# Designing a minibinder against an antibiotic biosynthesis monooxygenase

The target is an antibiotic biosynthesis monooxygenase from Alphaproteobacteria.

Target sequence: MVFEIARLTIDPPRAAEFEAAVAQAESLFRADAGCTGFALQRVEEEAGGYQLVVGWTSIAAHNDVFRATQNFQDWRALAGPFFTEPPQVIHTSTVIGTVSIA

Starting binder sequence: MSREERIEIMLELLRFFFRNGYMSERAYRRYRRRLRRIRRGGGEDDEEFRSLLRFARRWVRFYWDDYEYRLRQAQ

Predicted starting complex, target first:
């Protein structure tokens, strides 16, 4: 199990509209068999900065399976119009402690 | 391919990205303005052009290879 960590940057005045779009998109992620959790976090130090955190059974479940689905395209259509910069994505594993976003 | 032709291809790619929901209107207008300035020659700068190409490639890499091919043709 890994976490997708996606840094997203949007125009700050559109924050409420963006957050509503991400809330609408949550089911697109959770319906995917590889998805183990979903959360959107605001970056407190940066207006318009967000971190999308998604649990995946593997990196391949995200990159090779989910990103090839219509659900990914629906997510892109909902969120893409807000992005002022390309999303930056890494994947992490928890090596110490416990993290749950189920 | 000439610099002017590359700029026109980049403008077409930006319009596609905006119209199809890949980026915000604010990002689209800012990037388009920079390219139009370079095209007019008043702010012509090889480093600015290369910076814009690197920026466009980051968008394509995130959104998959079928448009990355078109972006590479702009180089």
């Amino acid at each position: 199990m890994v976490f997708e960590i996606a840094r997203l940057t949007i125009d700050p005045p559109r924050a409420a509209e963006f957050e509503a779009a991400v809330a609408q998109a949550e089911s697109l992620f959770r319906a995917d068999a590889g998805c183990t959790g979903f959360a959107l976090q605001r970056v407190e130090e940066e207006a318009g900065g967000y971190q999308l955190v998604v649990g995946w059974t593997s990196i391949a479940a995200h990159n090779d399976v989910f990103r090839a689905t219509q659900n990914f395209q629906d997510w892109r259509a909902l969120a893409g119009p807000f992005f002022t910069e390309p999303p930056q994505v890494i994947h992490t594993s928890t090596v110490i402690g416990t993290v749950s976003i189920a | 391919m000439s610099r002017e032709e590359r700029i026109e291809i980049m403008l077409e790619l930006l319009r596609f990205f905006f119209r199809n929901g890949y980026m915000s209107e604010r990002a689209y207008r800012r990037y388009r303005r920079r390219l139009r300035r370079i095209r007019r020659g008043g702010g012509e700068d090889d480093e600015e052009f290369r910076s814009l190409l690197r920026f466009a490639r980051r968008w394509v890499r995130f959104y998959w290879d079928d448009y990355e091919y078109r972006l590479r043709q702009a180089q």

All structures and effects of sequence changes described here were predicted by a computational model, not measured.

## 1. Met23 to Asn

Replacing Met23, in the binder's first loop, with Asn lowered predicted affinity. Methionine had only grazed the target's Gly80, Pro81 and Phe83, and with asparagine the model could not place the binder reliably. A short polar amide may suit this largely nonpolar patch less well. The starting design remained the current lead.

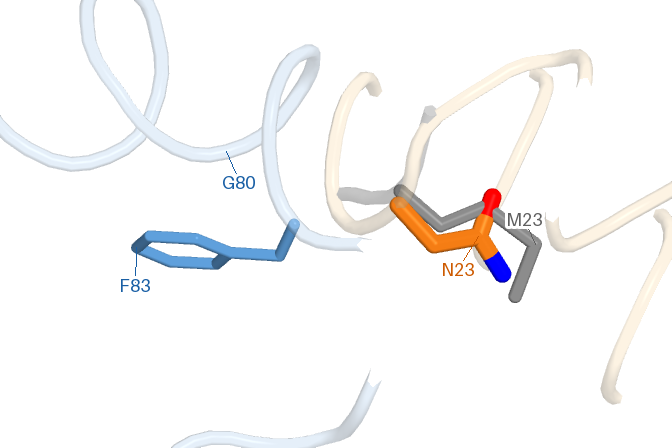
Met23 to Asn near the target's Gly80 and Phe83, with the old side chain gray, the new one orange and target residues blue. Each close-up shows one of several predicted models, with close polar atoms joined by dashes; the discussion ignores those that don't recur across predictions.

## 2. Ile38 to Leu and Tyr69 to Asp

This candidate combined Ile38 to Leu in the binder's second helix with Tyr69 to Asp in its third, and it came out ahead in the prediction. Neither position touched the target consistently before or after, so the contacts did not explain the gain. Both replacements were carried forward in the new lead.

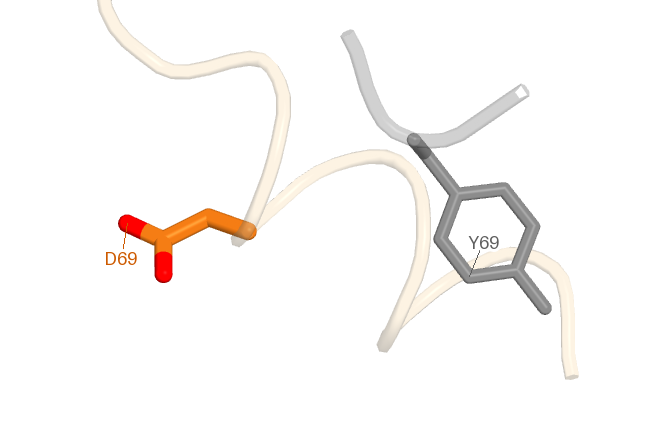
Tyr69 to Asp, with the old binder laid onto the new pose and no target residue close enough to draw.

## 3. Tyr22 to Glu and Trp59 to Leu

With Tyr22 changed to Glu in the first loop and Trp59 to Leu in the third helix, the binder was far less likely to bind, by the model. Tyr22 had rested against the target's Arg76, while Trp59 had covered its loop from Phe83 to Pro86. No dependable binding mode remained. Broad aromatic faces suit both arginine and proline, and losing either ring could have been responsible.

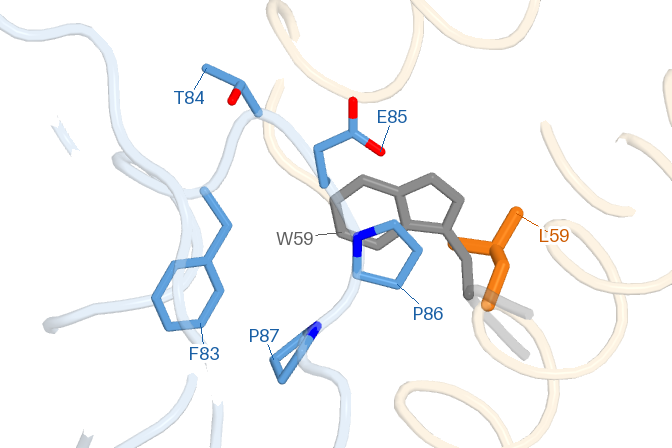
Trp59 to Leu beside the target's Phe83 through Pro87.

## 4. Gln73 to Ala

Changing the binder's Gln73, near the end of the third helix, to Ala was disfavored by the calculation. The glutamine had no consistent partner on the target, yet the candidate's placement became uncertain. The contacts offered no explanation, and the lead kept its glutamine.

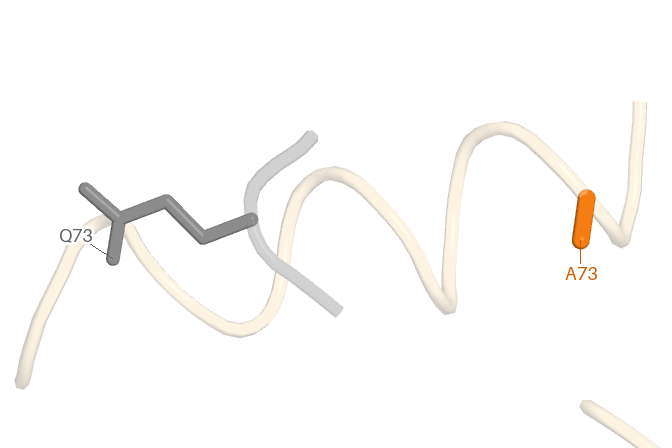
The binder's Gln73 to Ala, laid onto the earlier pose, with no target residue close enough to draw.

## 5. Arg26 to His and Ala27 to Gln

Together, Arg26 to His and Ala27 to Gln, neighbors in the second helix, were predicted to impair binding severely. Arg26 had formed a salt bridge with the target's Asp11, and Ala27 had sat against its Thr84. The candidate could not be docked with confidence. Histidine is shorter than arginine and mostly uncharged, while glutamine needs more room than alanine, but these effects could not be separated.

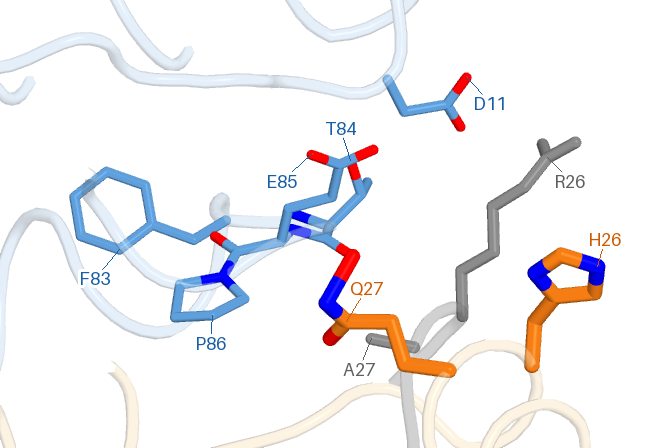
Arg26 to His and Ala27 to Gln near the target's Asp11 and Phe83 through Pro86.

## 6. Tyr63 to Val

Predicted affinity was much higher after Tyr63, in the third helix, became Val. The tyrosine had leaned on the target's Arg76, whereas valine made no lasting contact. Elsewhere, the binder's Phe62 gained contact with the target's Phe83 and Pro86, and its Asp69 reached the target's Arg67. Hydrogen bonds from the binder's Asn20, Met23 and Ser24 were lost.

The bulky ring may have kept the helix from settling into a better position, a reminder that a residue can touch the target and still be a hindrance. This candidate became the current lead.

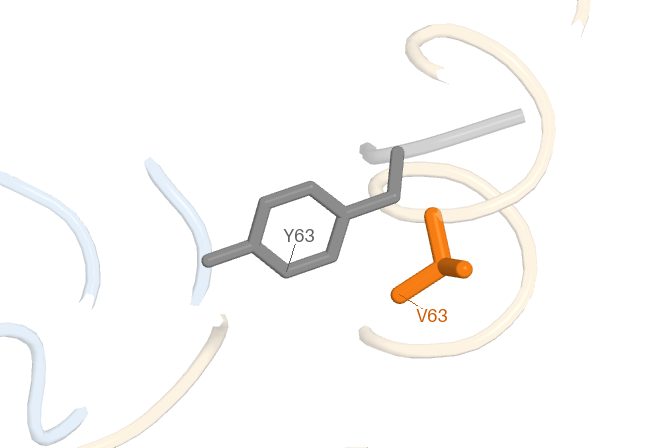
Tyr63 to Val, with the old binder laid onto the new pose and no target residue close enough to draw.

## 7. Phe62 to Tyr and Asp66 to Asn

Two third-helix replacements, Phe62 to Tyr and Asp66 to Asn, left this candidate behind the current lead in the prediction. Tyr62 kept the target's Pro86 and Pro87 but lost Phe83. Asp66 had made a salt bridge with the target's Arg76 and a hydrogen bond with its Gln73. Neutral Asn66 gave up both and lay against the target's Phe72, which the binder's Asp69 no longer touched. The missing charge was a plausible cause, though not isolated here.

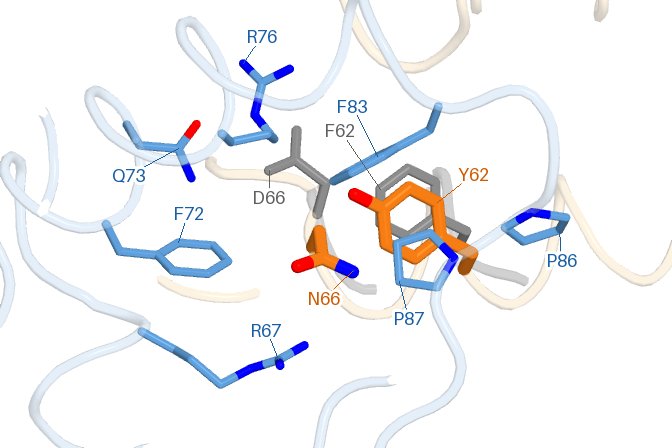
Phe62 to Tyr and Asp66 to Asn among target residues including Phe72, Gln73, Arg76 and Pro86.

## 8. Phe62 to Tyr

On its own, Phe62 to Tyr left predicted affinity essentially unchanged. The ring still met the target's Phe83, Pro86 and Pro87 and now reached Arg76, while the binder's Asp69 again lost the target's Phe72. The added hydroxyl seemed tolerated, which pointed to Asn66 as the previous candidate's liability. The lead stayed as it was.

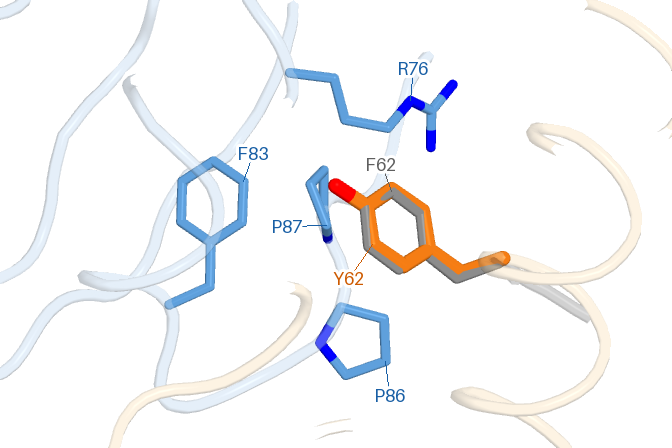
Phe62 to Tyr with the target's Arg76, Phe83, Pro86 and Pro87.

## 9. Ser24 to Phe and Ala27 to Phe

Phenylalanine in place of both Ser24, in the first loop, and Ala27, in the second helix, was strongly disfavored by the calculation. Ser24 had nestled against the target's Phe82, its backbone hydrogen-bonded to that of Phe83, and Ala27 had touched the target's Thr84. The model found no convincing arrangement for the candidate. Where backbones approach this closely, large rings probably cannot fit, although either one might have done the damage.

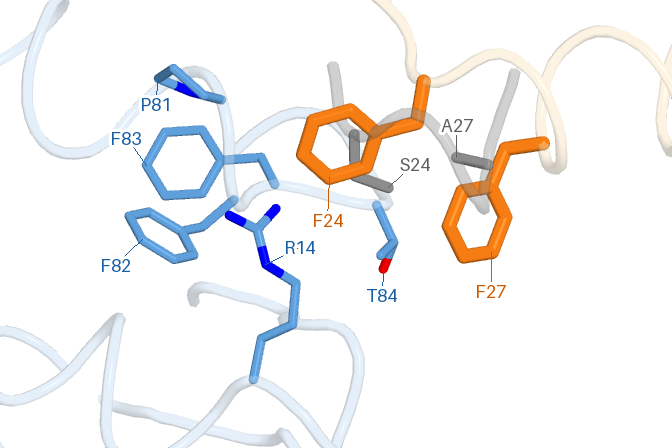
Ser24 to Phe and Ala27 to Phe near the target's Arg14 and Pro81 through Thr84.

## 10. Phe55 to Tyr and Asp66 to Asn

Pairing Phe55 to Tyr with Asp66 to Asn, both in the third helix, was predicted to impair binding. Phe55 had only brushed the target's Thr84, whereas Tyr55 hydrogen-bonded to that residue's backbone and lay against Glu85. Asn66 again traded the target's Gln73 and Arg76 for Phe72. The binder's Asn20 regained its bond to the target's Arg76, but its Phe62 and Asp69 lost contacts. Any benefit from the hydroxyl was apparently outweighed.

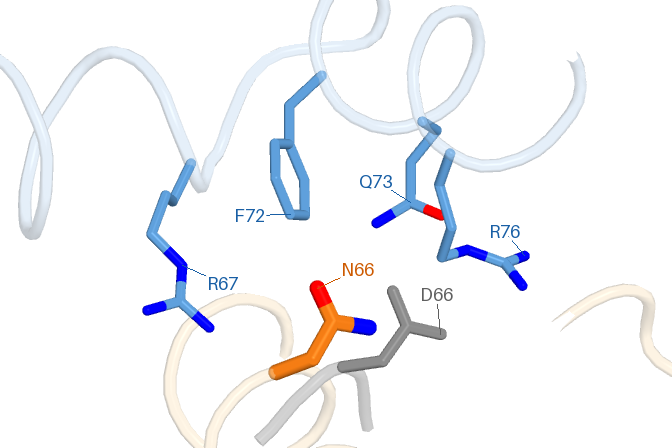
Asp66 to Asn with the target's Arg67, Phe72, Gln73 and Arg76.

## 11. Asp66 to Asn and Gln73 to Ala

A binder carrying Asp66 to Asn and Gln73 to Ala was less likely to bind, by the model. This time Asn66 kept the hydrogen bond to the target's Gln73 and stayed against Arg76, losing only the salt bridge. The binder's own Gln73, which in the current lead touched the target's Ala68 and Thr69 and hydrogen-bonded to Gln70, retained only Ala68 as alanine. Either loss could have contributed.

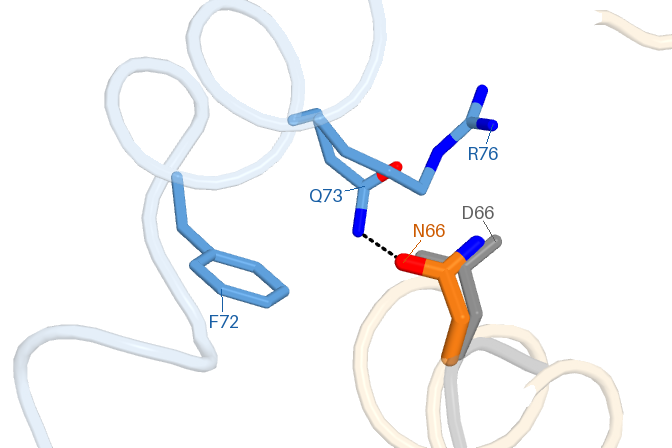
Asp66 to Asn with the target's Phe72, Gln73 and Arg76.

## 12. Phe62 to Leu and Arg72 to Met

Replacing Phe62 with Leu and Arg72 with Met, both in the third helix, put the candidate far behind in the prediction. Leu62 kept the target's Pro86 and Pro87 but not Phe83, and the binder's Asp69 lost the target's Phe72. Met72 removed a positive charge near the target's Arg67 but made no stable contact. Since relieving repulsion would ordinarily help, the missing aromatic face was the likelier culprit, though this remained an inference.

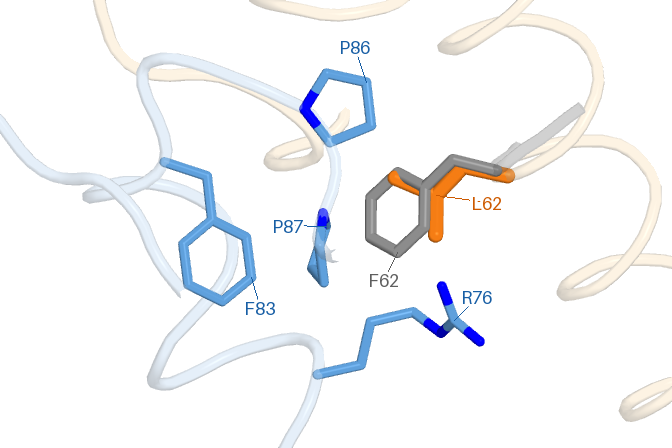
Phe62 to Leu with the target's Arg76, Phe83, Pro86 and Pro87.

## 13. Phe55 to Tyr and Gln73 to Ala

The calculation was roughly indifferent to Phe55 to Tyr combined with Gln73 to Ala. Tyr55 again bonded to the backbone of the target's Thr84 and touched Glu85. Ala73 lost the target's Thr69 and Gln70, and the binder's Phe62 slipped off the target's Phe83. A gain and a loss may have canceled, or both may have been minor. Neither replacement was adopted at this point.

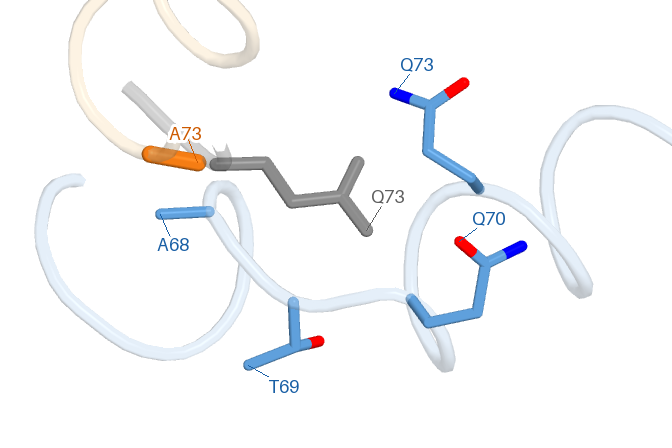
The binder's Gln73 to Ala with the target's Ala68, Thr69, Gln70 and Gln73.

## 14. Phe55 to Tyr and Phe62 to Tyr

Tyrosines in place of both Phe55 and Phe62 were predicted to improve binding. Tyr55 turned a glancing touch into a hydrogen bond with the target's Thr84 backbone and contact with Glu85. Tyr62 held the target's Pro86 and Pro87 without Phe83. Because Tyr62 alone had been neutral, the new hydrogen bond was a reasonable explanation, but Tyr55 was not tested singly and the pair may have cooperated. Both entered the new lead.

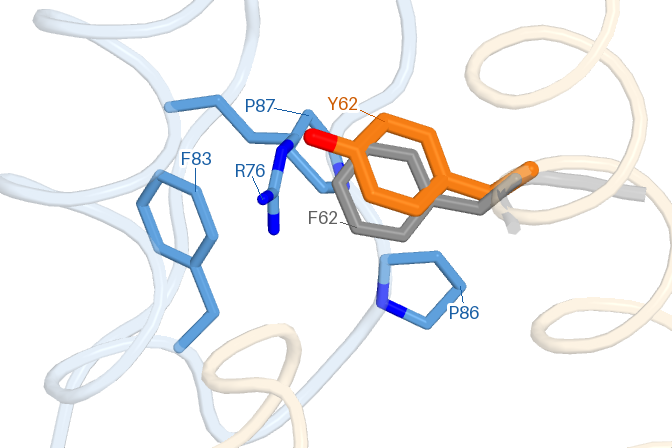
Phe62 to Tyr with the target's Arg76, Phe83, Pro86 and Pro87.

## 15. Asp66 to Asn

As a single replacement, Asp66 to Asn gave lower predicted affinity. Asn66 left the target's Arg76 and Gln73 and hydrogen-bonded to its Arg67 instead. The binder's Asp69 lost its salt bridge to that arginine, and its Arg70 lost a hydrogen bond to the target's Gln73. New contacts from the binder's Asp65 and Tyr67 did not compensate. Every Asn66 candidate had lost the Arg76 salt bridge and fallen behind, suggesting that the negative charge anchored this helix.

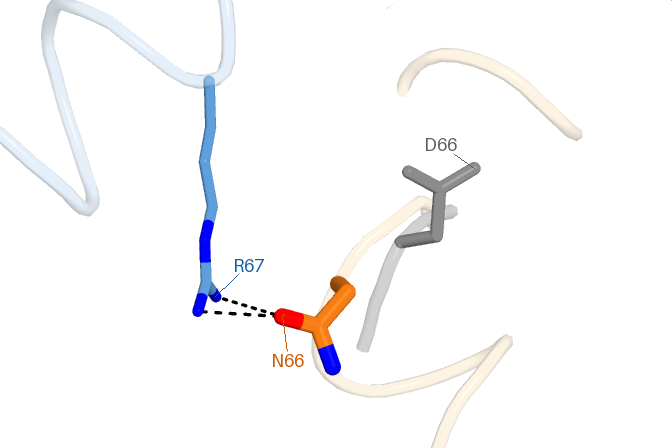
Asp66 to Asn near the target's Arg67, with the old binder laid onto the new pose.

## 16. Tyr67 to Glu and Gln73 to Ala

Changing the binder's Tyr67 to Glu and Gln73 to Ala, both in the third helix, made little difference to predicted binding. Position 67 had no regular target partner in either form. Ala73 touched the target's Thr69 in place of Ala68 and Gln70, while the binder's Arg72 moved from the target's Arg67 toward Asp64 and Ala68. The helix end seemed able to rearrange at little cost, and the lead was retained.

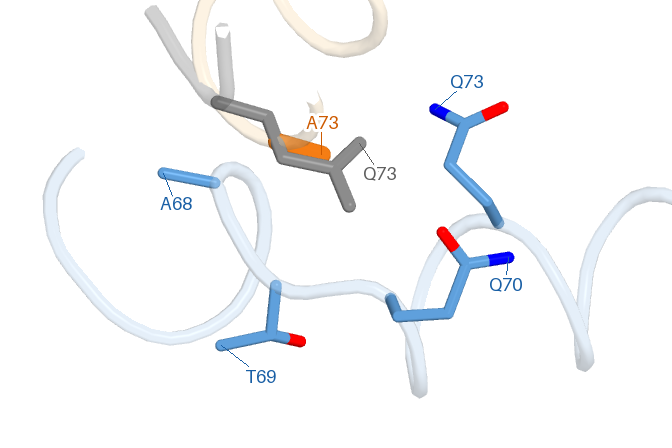
The binder's Gln73 to Ala near the target's Ala68, Thr69, Gln70 and Gln73.

## 17. Ala27 to Met and Gln73 to Asn

The candidate with Ala27 to Met and Gln73 to Asn was disfavored by the calculation. Met27 still met the target's Thr84 but found no additional partner. The shorter Asn73 kept the target's Ala68 and lost the hydrogen bond to Gln70. That bond had just been lost without evident penalty, so crowding at position 27 seemed the more plausible cause.

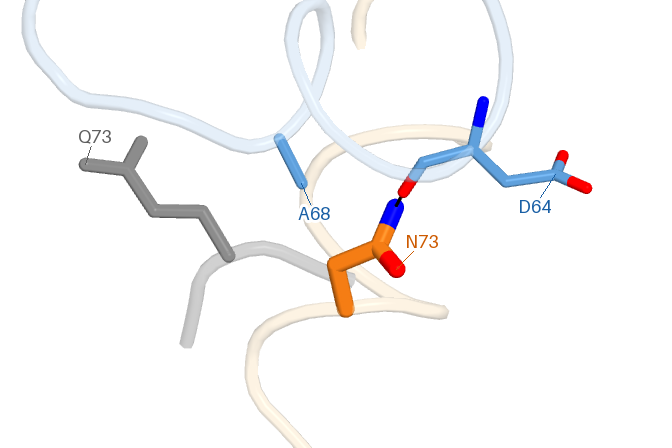
The binder's Gln73 to Asn near the target's Asp64 and Ala68, with the old binder laid onto the new pose.

## 18. Tyr22 to Lys

Lysine in place of Tyr22, in the first loop, made the binder much less likely to bind, by the model. The ring had lain against the target's Arg76, and without it the binder's position became unreliable. Lysine could repel that arginine, but the earlier candidate containing Glu22 had also fared badly. Loss of the aromatic face fit both results, although the earlier one also lacked Trp59.

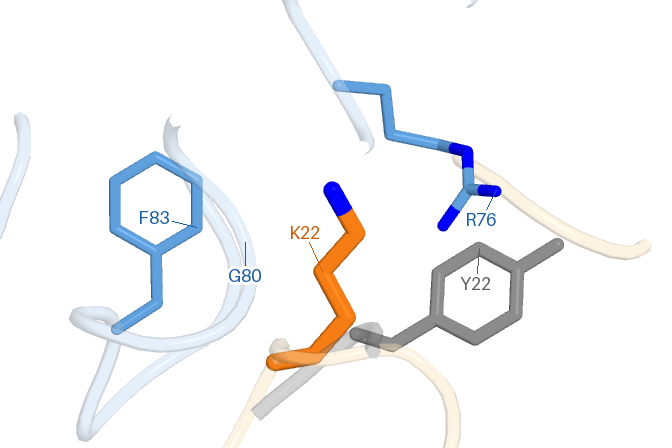
Tyr22 to Lys, laid onto the earlier pose, with the target's Arg76, Gly80 and Phe83.

## 19. Arg26 to Asp

Arg26 to Asp, in the second helix, came out about level in the prediction. Arg26 had touched the target's Asp11, and Asp26 put a like charge beside it. However, the binder's Arg30, one helical turn along, formed a salt bridge with Asp11 and may have compensated. This tolerance hinted that Gln27 had been the greater problem in candidate 5. The lead did not change.

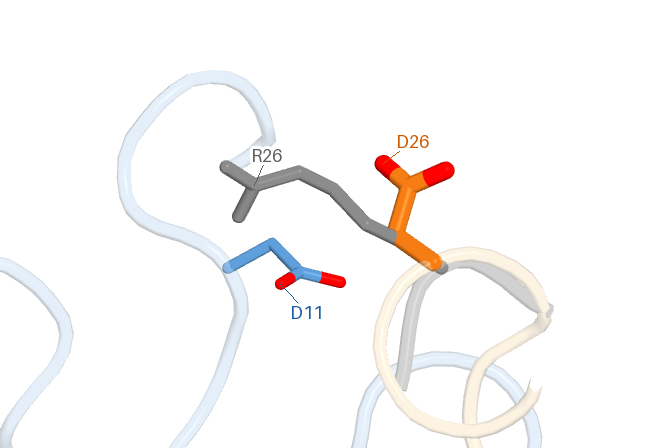
Arg26 to Asp beside the target's Asp11.

## What this target wants from a binder

The best design was candidate 14, which carried Ile38 to Leu, Phe55 to Tyr, Phe62 to Tyr, Tyr63 to Val and Tyr69 to Asp. Its interface was modelled with confidence, and its predicted affinity was far higher than the starting design's.

Final binder sequence: MSREERIEIMLELLRFFFRNGYMSERAYRRYRRRLRRLRRGGGEDDEEFRSLLRYARRWVRYVWDDYEDRLRQAQ

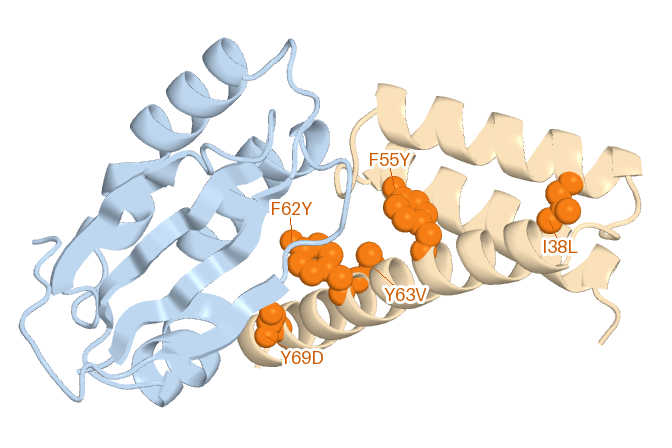
The final complex, with the target pale blue, the binder pale orange and side chains that differ from the start as orange spheres.

The predictions favored aromatic cover for the target's loop from Phe83 to Pro87, supplied by the binder's Trp59 and Tyr62, with Tyr55 hydrogen-bonding to the target's backbone and Arg58 pairing with the target's Glu85. They also favored small residues at binder positions 24 and 27, where the chains ran close together, although larger ones were tested only in paired replacements.

On the target's helical surface, Arg76 was best served by an aromatic ring at binder position 22 and a negative charge at 66, while the target's Arg67 paired with the binder's Asp69. Binder positions 26, 67 and 73 appeared more forgiving in the best design.

The predictions argued against lysine at binder position 22, asparagine at 23 or 66 and, less certainly, leucine at 59 or 62. They also disfavored the bulky tyrosine at 63, whose exchange for valine brought the largest computed gain.